A nanobody against the RNA polymerase subunit Rpo11

A surface that mixes charged side chains, nonpolar patches and exposed backbone poses an awkward chemical problem: a binder has to cover the nonpolar parts while compensating each polar group that it deprives of water. The site considered here is of this kind, formed by strands, loops and helical segments of the DNA-directed RNA polymerase subunit Rpo11 from unclassified Candidatus Micrarchaeota.

The target sequence is: MSGETKVLKQEKNYLELEFVGGDPAVLSVVRDYAVADKDVEFAGCTLEHPQLSHPKLILRSEKKDVSKIVADAVKKASKTFDSIRSGIRK

The binder is a nanobody (VHH), with this starting sequence: QVQLVESGGGLVQPGGSLRLSCAASGFTFSSYPMTWVRQAPGKGPEWIATIFRDGDPLYDDSTKGRFTISRDNAKNTLYLQMTSLKPEDTALYYCAKSSRLFFSFGGLDEDYRGPGTQVTVSS

Predicted starting complex, target first:
Amino acid sequence: MSGETKVLKQEKNYLELEFVGGDPAVLSVVRDYAVADKDVEFAGCTLEHPQLSHPKLILRSEKKDVSKIVADAVKKASKTFDSIRSGIRK
Amino acid sequence: QVQLVESGGGLVQPGGSLRLSCAASGFTFSSYPMTWVRQAPGKGPEWIATIFRDGDPLYDDSTKGRFTISRDNAKNTLYLQMTSLKPEDTALYYCAKSSRLFFSFGGLDEDYRGPGTQVTVSS
């Protein structure tokens, strides 16, 4: 376990969070799956200073609850990692 | 045909102010989030701010409090009001049409952008 989530702002259609102590690539994967939802107006990952700041995920939707969009994206990311693991045994 | 044309750049002393404009045409301006990005020589693109369709702004932490993004949907124009300018703000500033744009570390993925307007803060 290498990171924890700090929610900076959360509304039904807007989420801004930091991934404290975590790998920025994790947020990028979550962002990529989240943006596949057509209701997402904006999705972004930032890291201004690798040594001085934490990676951030920013998400805005039109109607859907962003927490559900993120949860679904995380689930898809987890399934992808499981699929990769299963594939390498052959 | 999408067109974005920035203006308002120039040479300014530290602590000064500038107001950048981006004239948009060729698409329904009010239907898209719009974004300012800057790029200094030898560096990658840096996201500044995005303004959503409803006028709600989002700022990068590095310029928050000094820069203000706004839009006039009736005039198809995007603005960036810059104050308390510093030498490190020297860059080419351009606007970008955002639909479902995503930015990653060091930049923003965008479909269309303008040629930019140069801002030079000399000390």

Residues are numbered sequentially along each chain, not by an antibody scheme. Each round makes one swap in the nanobody and compares the result with the best design so far. All structures and effects on binding come from computation rather than measurement.

The first round, Ser104→Ala in CDR3, is computed to be neutral. The serine only grazes the target's Cys45, and alanine lies just as loosely against Ser28, Arg31 and Cys45. Contacts appear elsewhere, including binder Trp47 against target Phe42 and a hydrogen bond from binder Arg100 to the backbone of target Val40, but bring no net advantage.

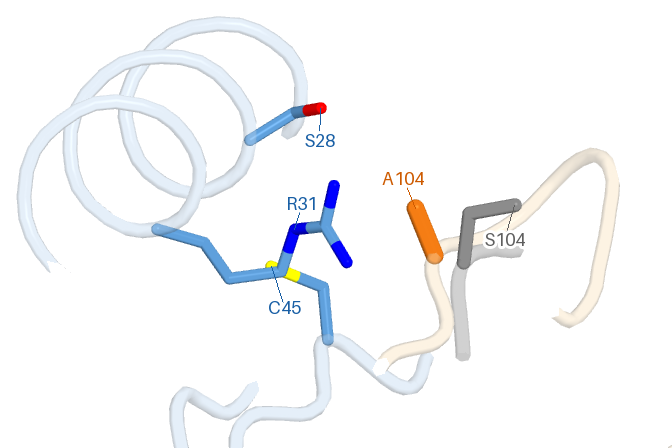
Ser104→Ala, with the old side chain in gray, the new one in orange and the target's Ser28, Arg31 and Cys45 in blue. Dashes in these pictures mark polar contacts in a single prediction; a bond that most other predictions lack is treated as absent in the text.

In CDR2, Phe52→Asp is computed to be strongly unfavorable. The phenylalanine rests against Glu41, Phe42 and Arg60 on the target's strands, whereas the aspartate variant cannot be placed reliably. A short carboxylate probably fails to cover this surface and is costly to remove from water.

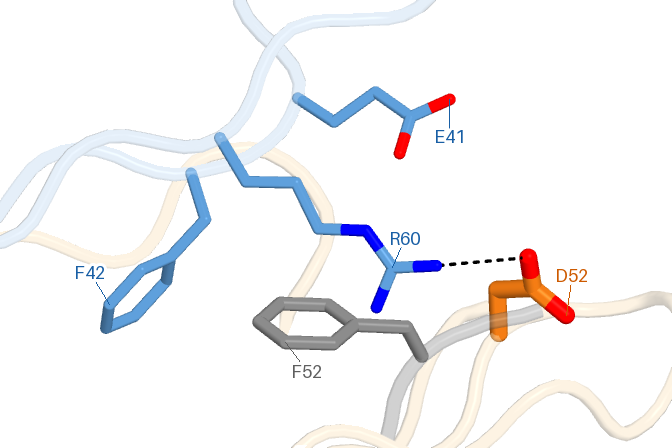
Phe52→Asp beside the target's Glu41, Phe42 and Arg60.

Arg100→Ile, in CDR3, makes no appreciable computed difference. The arginine merely skims the target's Val35, Asp37, Val40 and Glu41, while isoleucine settles against helical Arg31. One modest interaction seems to stand in for another.

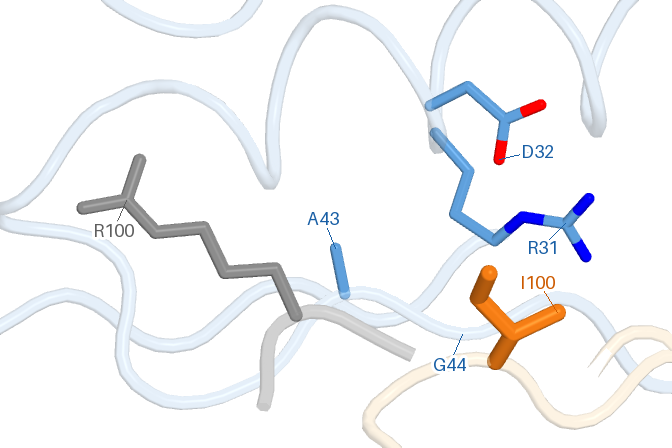
Arg100→Ile near target Arg31, Asp32, Ala43 and Gly44, with the old binder overlaid on the new pose.

Next door, Ser99→Thr is computed to be neutral. Serine brushes the target's Glu41, and threonine brushes Phe42 as well, so the added methyl group apparently buries too little surface to matter.

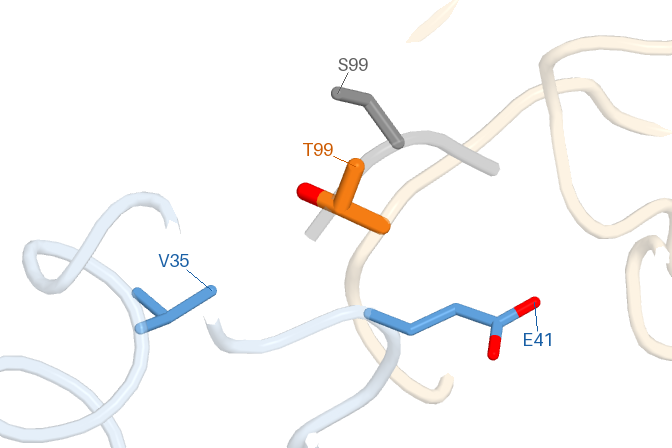
Ser99→Thr near target Val35 and Glu41, with the old binder overlaid on the new pose.

For Phe105→Trp, further along CDR3, the computed effect is negligible. Phenylalanine lies against the target's Pro24, Cys45, Thr46 and Leu47, and tryptophan keeps most of these partners, exchanging Cys45 for Ser28. The patch appears to accept either aromatic ring.

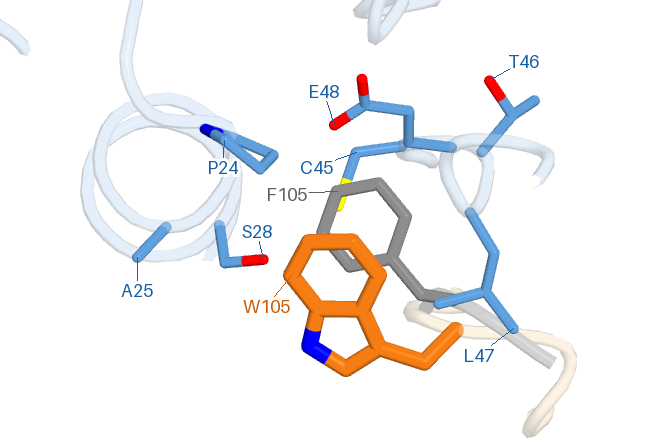
Phe105→Trp among the target's Pro24, Ser28, Cys45, Thr46 and Leu47.

The CDR2 swap Phe52→Lys is computed to be unfavorable. It removes the ring that covers target Glu41, Phe42 and Arg60, and no dependable arrangement of the complex emerges. Lysine could in principle pair with Glu41, but a flexible charged chain is presumably a poor substitute for a flat nonpolar face.

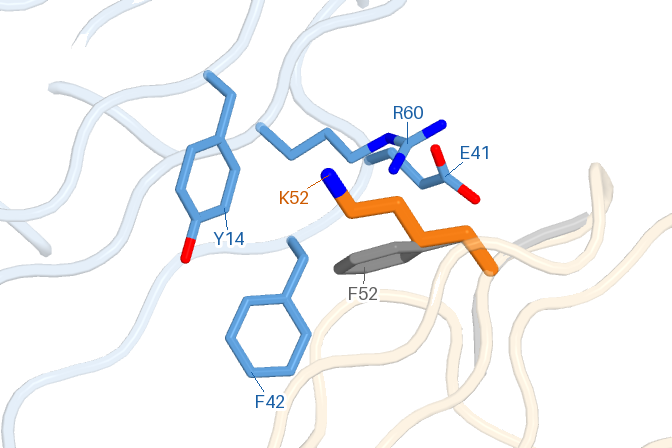
Phe52→Lys overlaid on the earlier design's pose, with target Tyr14, Glu41, Phe42 and Arg60.

Lengthening a CDR2 acid through Asp54→Glu is computed to be neutral. The aspartate forms a salt bridge with the target's Arg60, which glutamate scarcely reaches. That bridge may be dispensable because the binder's Asp56 also pairs with Arg60.

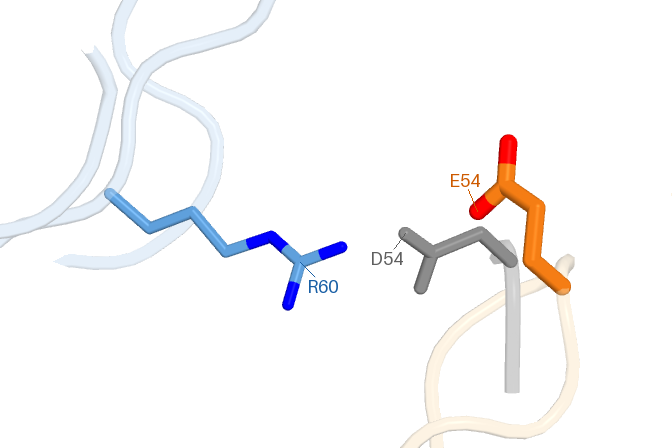
Asp54→Glu beside the target's Arg60.

Arg100→Tyr leaves the computed standing about where it was. In place of arginine's glancing contacts, the ring leans from CDR3 onto the target's Arg31 and Val35. This packing against the helix apparently offers no more than the arginine does.

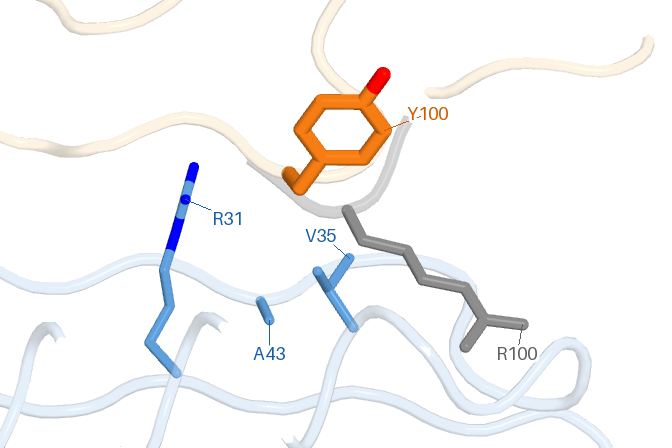
Arg100→Tyr near target Arg31, Val35 and Ala43, with the old binder overlaid on the new pose.

With Leu58→Asp, in CDR2, the computed effect is unfavorable. Leucine sits on a hydrophobic cluster made of the target's Tyr14, Phe42 and Ile58, and the variant has no well-defined binding geometry. The likely cause is a charge brought against side chains that cannot make up for its lost water.

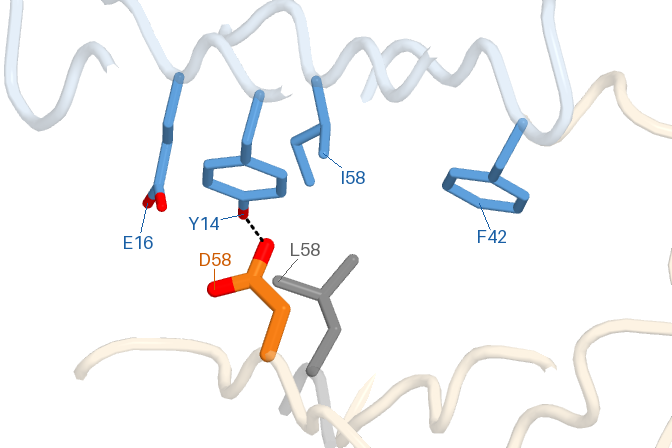
Leu58→Asp with the target's Tyr14, Glu16, Phe42 and Ile58.

Phe52→Glu is computed to be unfavorable. The ring's contacts with target Glu41, Phe42 and Arg60 again give way to an uncertain placement. Although glutamate has a longer reach than aspartate, any attraction to Arg60 seems insufficient to repay the lost packing.

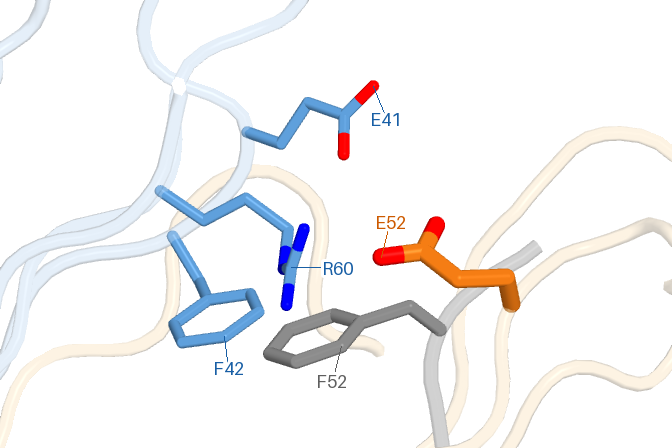
Phe52→Glu beside the target's Glu41, Phe42 and Arg60.

Back in CDR3, Arg100→Leu is computed to be neutral. Like isoleucine, leucine trades the arginine's loose contacts for packing against the target's Arg31, which suggests that the branching of the side chain matters little here.

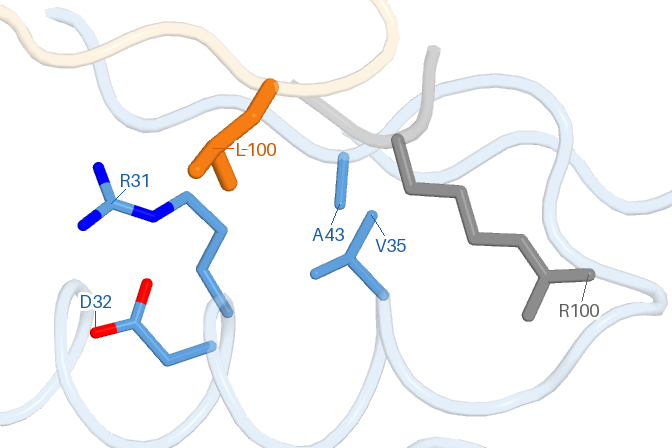
Arg100→Leu near target Arg31, Asp32, Val35 and Ala43, with the old binder overlaid on the new pose.

Arg100→Phe produces essentially no computed change. The binder shifts on the target, and the phenylalanine finds no lasting partner. Since the arginine is only lightly engaged in this design, there is probably little to lose.

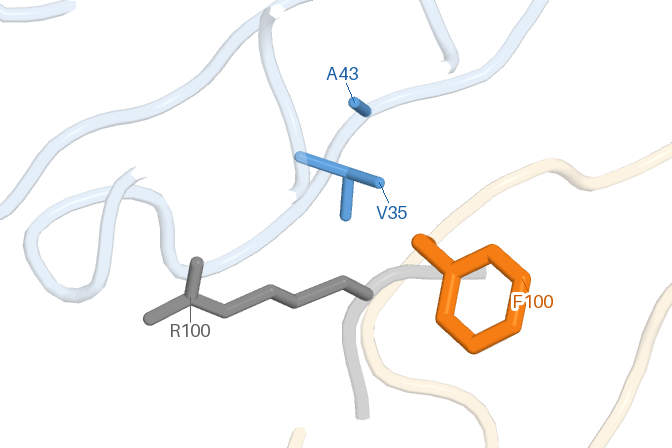
Arg100→Phe near target Val35 and Ala43, with the old binder overlaid on the new pose.

Pro57→Thr, in CDR2, is computed to be favorable, and the variant becomes the best design so far. Neither residue makes steady contact with the target. Elsewhere, binder Trp47 gains packing against target Phe42, and binder Arg100 a hydrogen bond to the backbone of target Val40. Against this, binder Arg53 loses its salt bridge to target Glu41, and binder Asp61 nears the target's like-charged Glu16. Releasing proline's backbone constraint may let the loops settle differently, but the contacts alone do not explain the result, because Ser104→Ala brings similar gains without benefit.

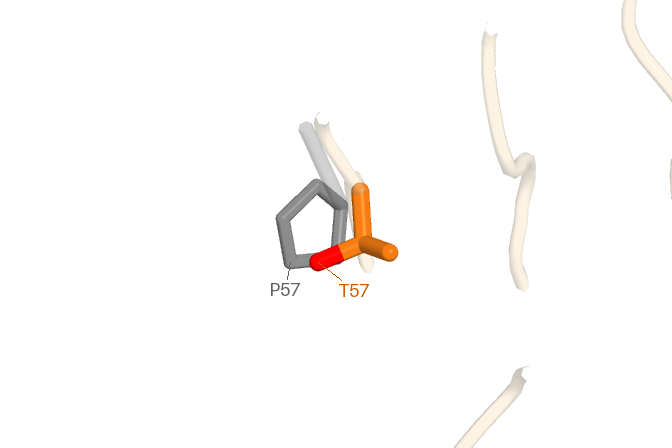
Pro57→Thr, with no target residue near enough to be drawn.

Repeated with Thr57 in place, Arg100→Phe is computed to be strongly unfavorable. In this background the arginine hydrogen-bonds to the backbone of the target's Val35, Asp37 and Val40 and lies against Lys38 and Glu41. A phenyl ring cannot donate such bonds, and the variant finds no reliable pose. The same swap is probably costly now because the arginine it removes has become well anchored.

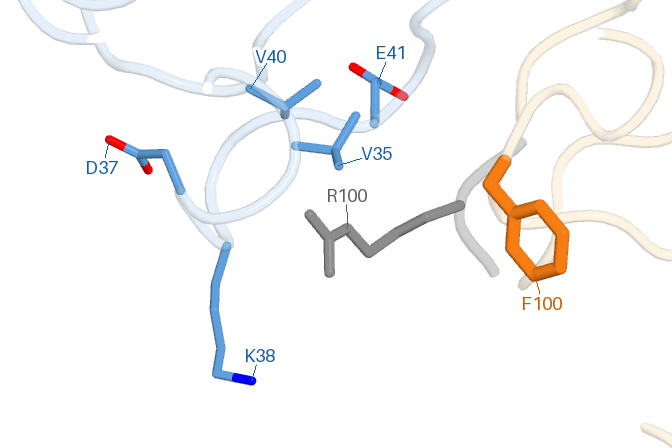
Arg100→Phe overlaid on the earlier design's pose, with target Val35, Asp37, Lys38, Val40 and Glu41.

Adding a hydroxyl in CDR3 through Phe103→Tyr is computed to be unfavorable. The phenylalanine pairs its backbone with that of target Ala43 and Cys45, makes a backbone hydrogen bond to Arg31, and fits against Phe42, Gly44 and Thr46. Tyrosine preserves the pairing but loses Phe42 and Arg31, and binder Phe105 parts from target Ser28. The hydroxyl may force the ring to sit differently in a confined space.

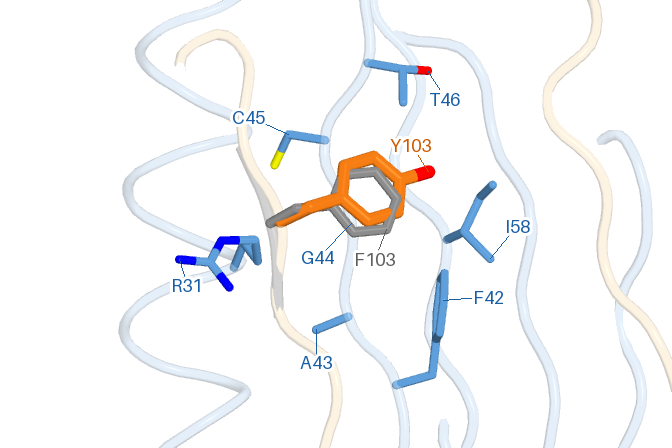
Phe103→Tyr with the target's Arg31, Ile58 and the stretch from Phe42 to Thr46.

At the same position, Phe103→Asp has a strongly unfavorable computed effect. The ring's packing along target Phe42, Gly44 and Thr46 is removed, and the complex can no longer be modelled with confidence. Aspartate has the same backbone groups available for pairing, so the ring plausibly helps to hold them against the target's strand.

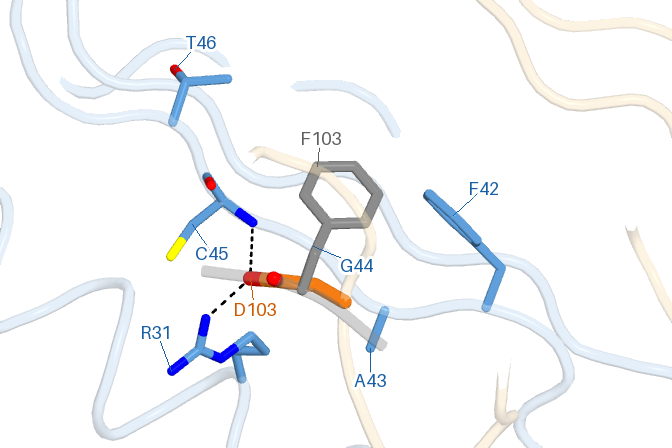
Phe103→Asp with the target's Arg31 and the stretch from Phe42 to Thr46.

In CDR1, Pro33→Ile is computed to be strongly favorable and is carried forward alongside Thr57. The proline, which touches target Glu41 in the starting design, has no steady contact in the Thr57 design, whereas isoleucine packs against that glutamate. Binder Arg53 also moves its salt bridge from target Glu62 to Glu41, and binder Trp47 gains contact with target Thr46. The branched side chain may cover the nonpolar stem of Glu41 while leaving its carboxylate free to pair, although the removal of proline could also contribute.

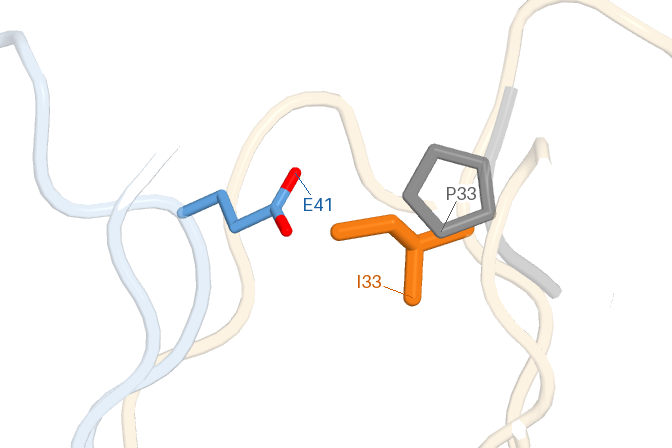
Pro33→Ile beside the target's Glu41.

On the design carrying Pro33→Ile + Pro57→Thr, the swap Arg100→Ile is computed to be strongly unfavorable. Isoleucine touches the target's Val40 and Glu41 but cannot replace the arginine's hydrogen bonds to the backbone of Val35, Asp37 and Val40. Binder Ser104 also loses its hydrogen bond to target Ser28. As this swap is neutral in the starting design, the value of Arg100 again appears to depend on how firmly it is seated.

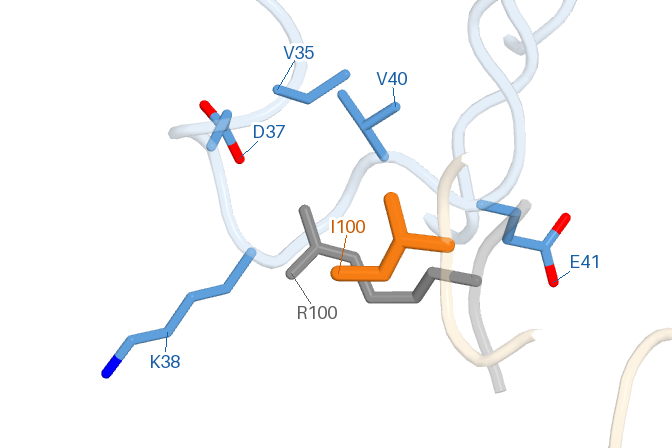
Arg100→Ile with the target's Val35, Asp37, Lys38, Val40 and Glu41.

Phe52→Gln, in CDR2, is computed to be strongly unfavorable. Without the ring against target Glu41, Phe42 and Arg60, the binder has no trustworthy placement. Glutamine is uncharged, so the shared weakness of the swaps at this position is more likely the loss of nonpolar packing than charge alone.

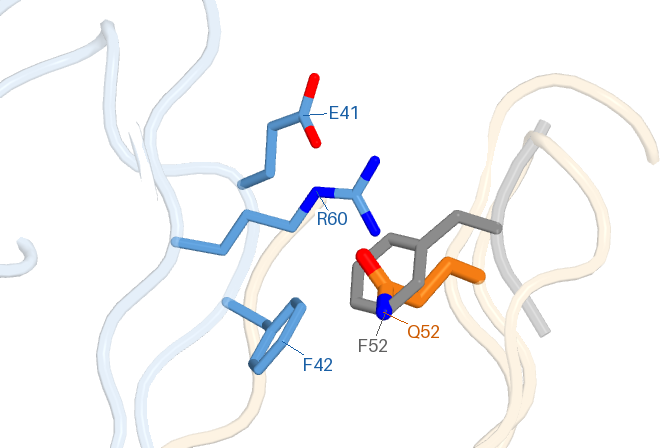
Phe52→Gln beside the target's Glu41, Phe42 and Arg60.

The best design overall carries Pro33→Ile + Pro57→Thr. It is computed to be far more favorable than the start, and its interface is predicted with confidence.

Its sequence is: QVQLVESGGGLVQPGGSLRLSCAASGFTFSSYIMTWVRQAPGKGPEWIATIFRDGDTLYDDSTKGRFTISRDNAKNTLYLQMTSLKPEDTALYYCAKSSRLFFSFGGLDEDYRGPGTQVTVSS

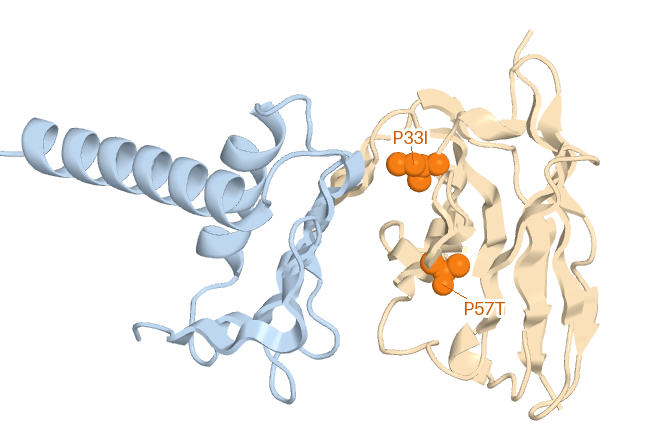
The whole final complex, with the target in pale blue, the binder in pale orange and the side chains that differ from the start as orange spheres.

The predictions favor a binder that pairs its backbone with the target strand from Glu41 to Thr46 and covers that strand with nonpolar side chains. The binder's Leu101 and Phe103 supply the pairing, and together with Trp47, Phe52 and Leu58 they surround the target's Phe42. Among the residues tried, phenylalanine is preferred at binder positions 52 and 103, leucine at 58, isoleucine at 33 and threonine at 57, the last apparently acting indirectly. With Thr57 present, position 100 calls for arginine, whose side chain can donate hydrogen bonds to the target's backbone.

The predictions disfavor charged or polar replacements for the binder's Phe52, an acid at 58 or 103, and even an added hydroxyl on Phe103. Conservative swaps at binder positions 54, 99, 104 and 105 are tolerated in the starting design, but position 100 shows that such tolerance may not survive a change elsewhere in the nanobody.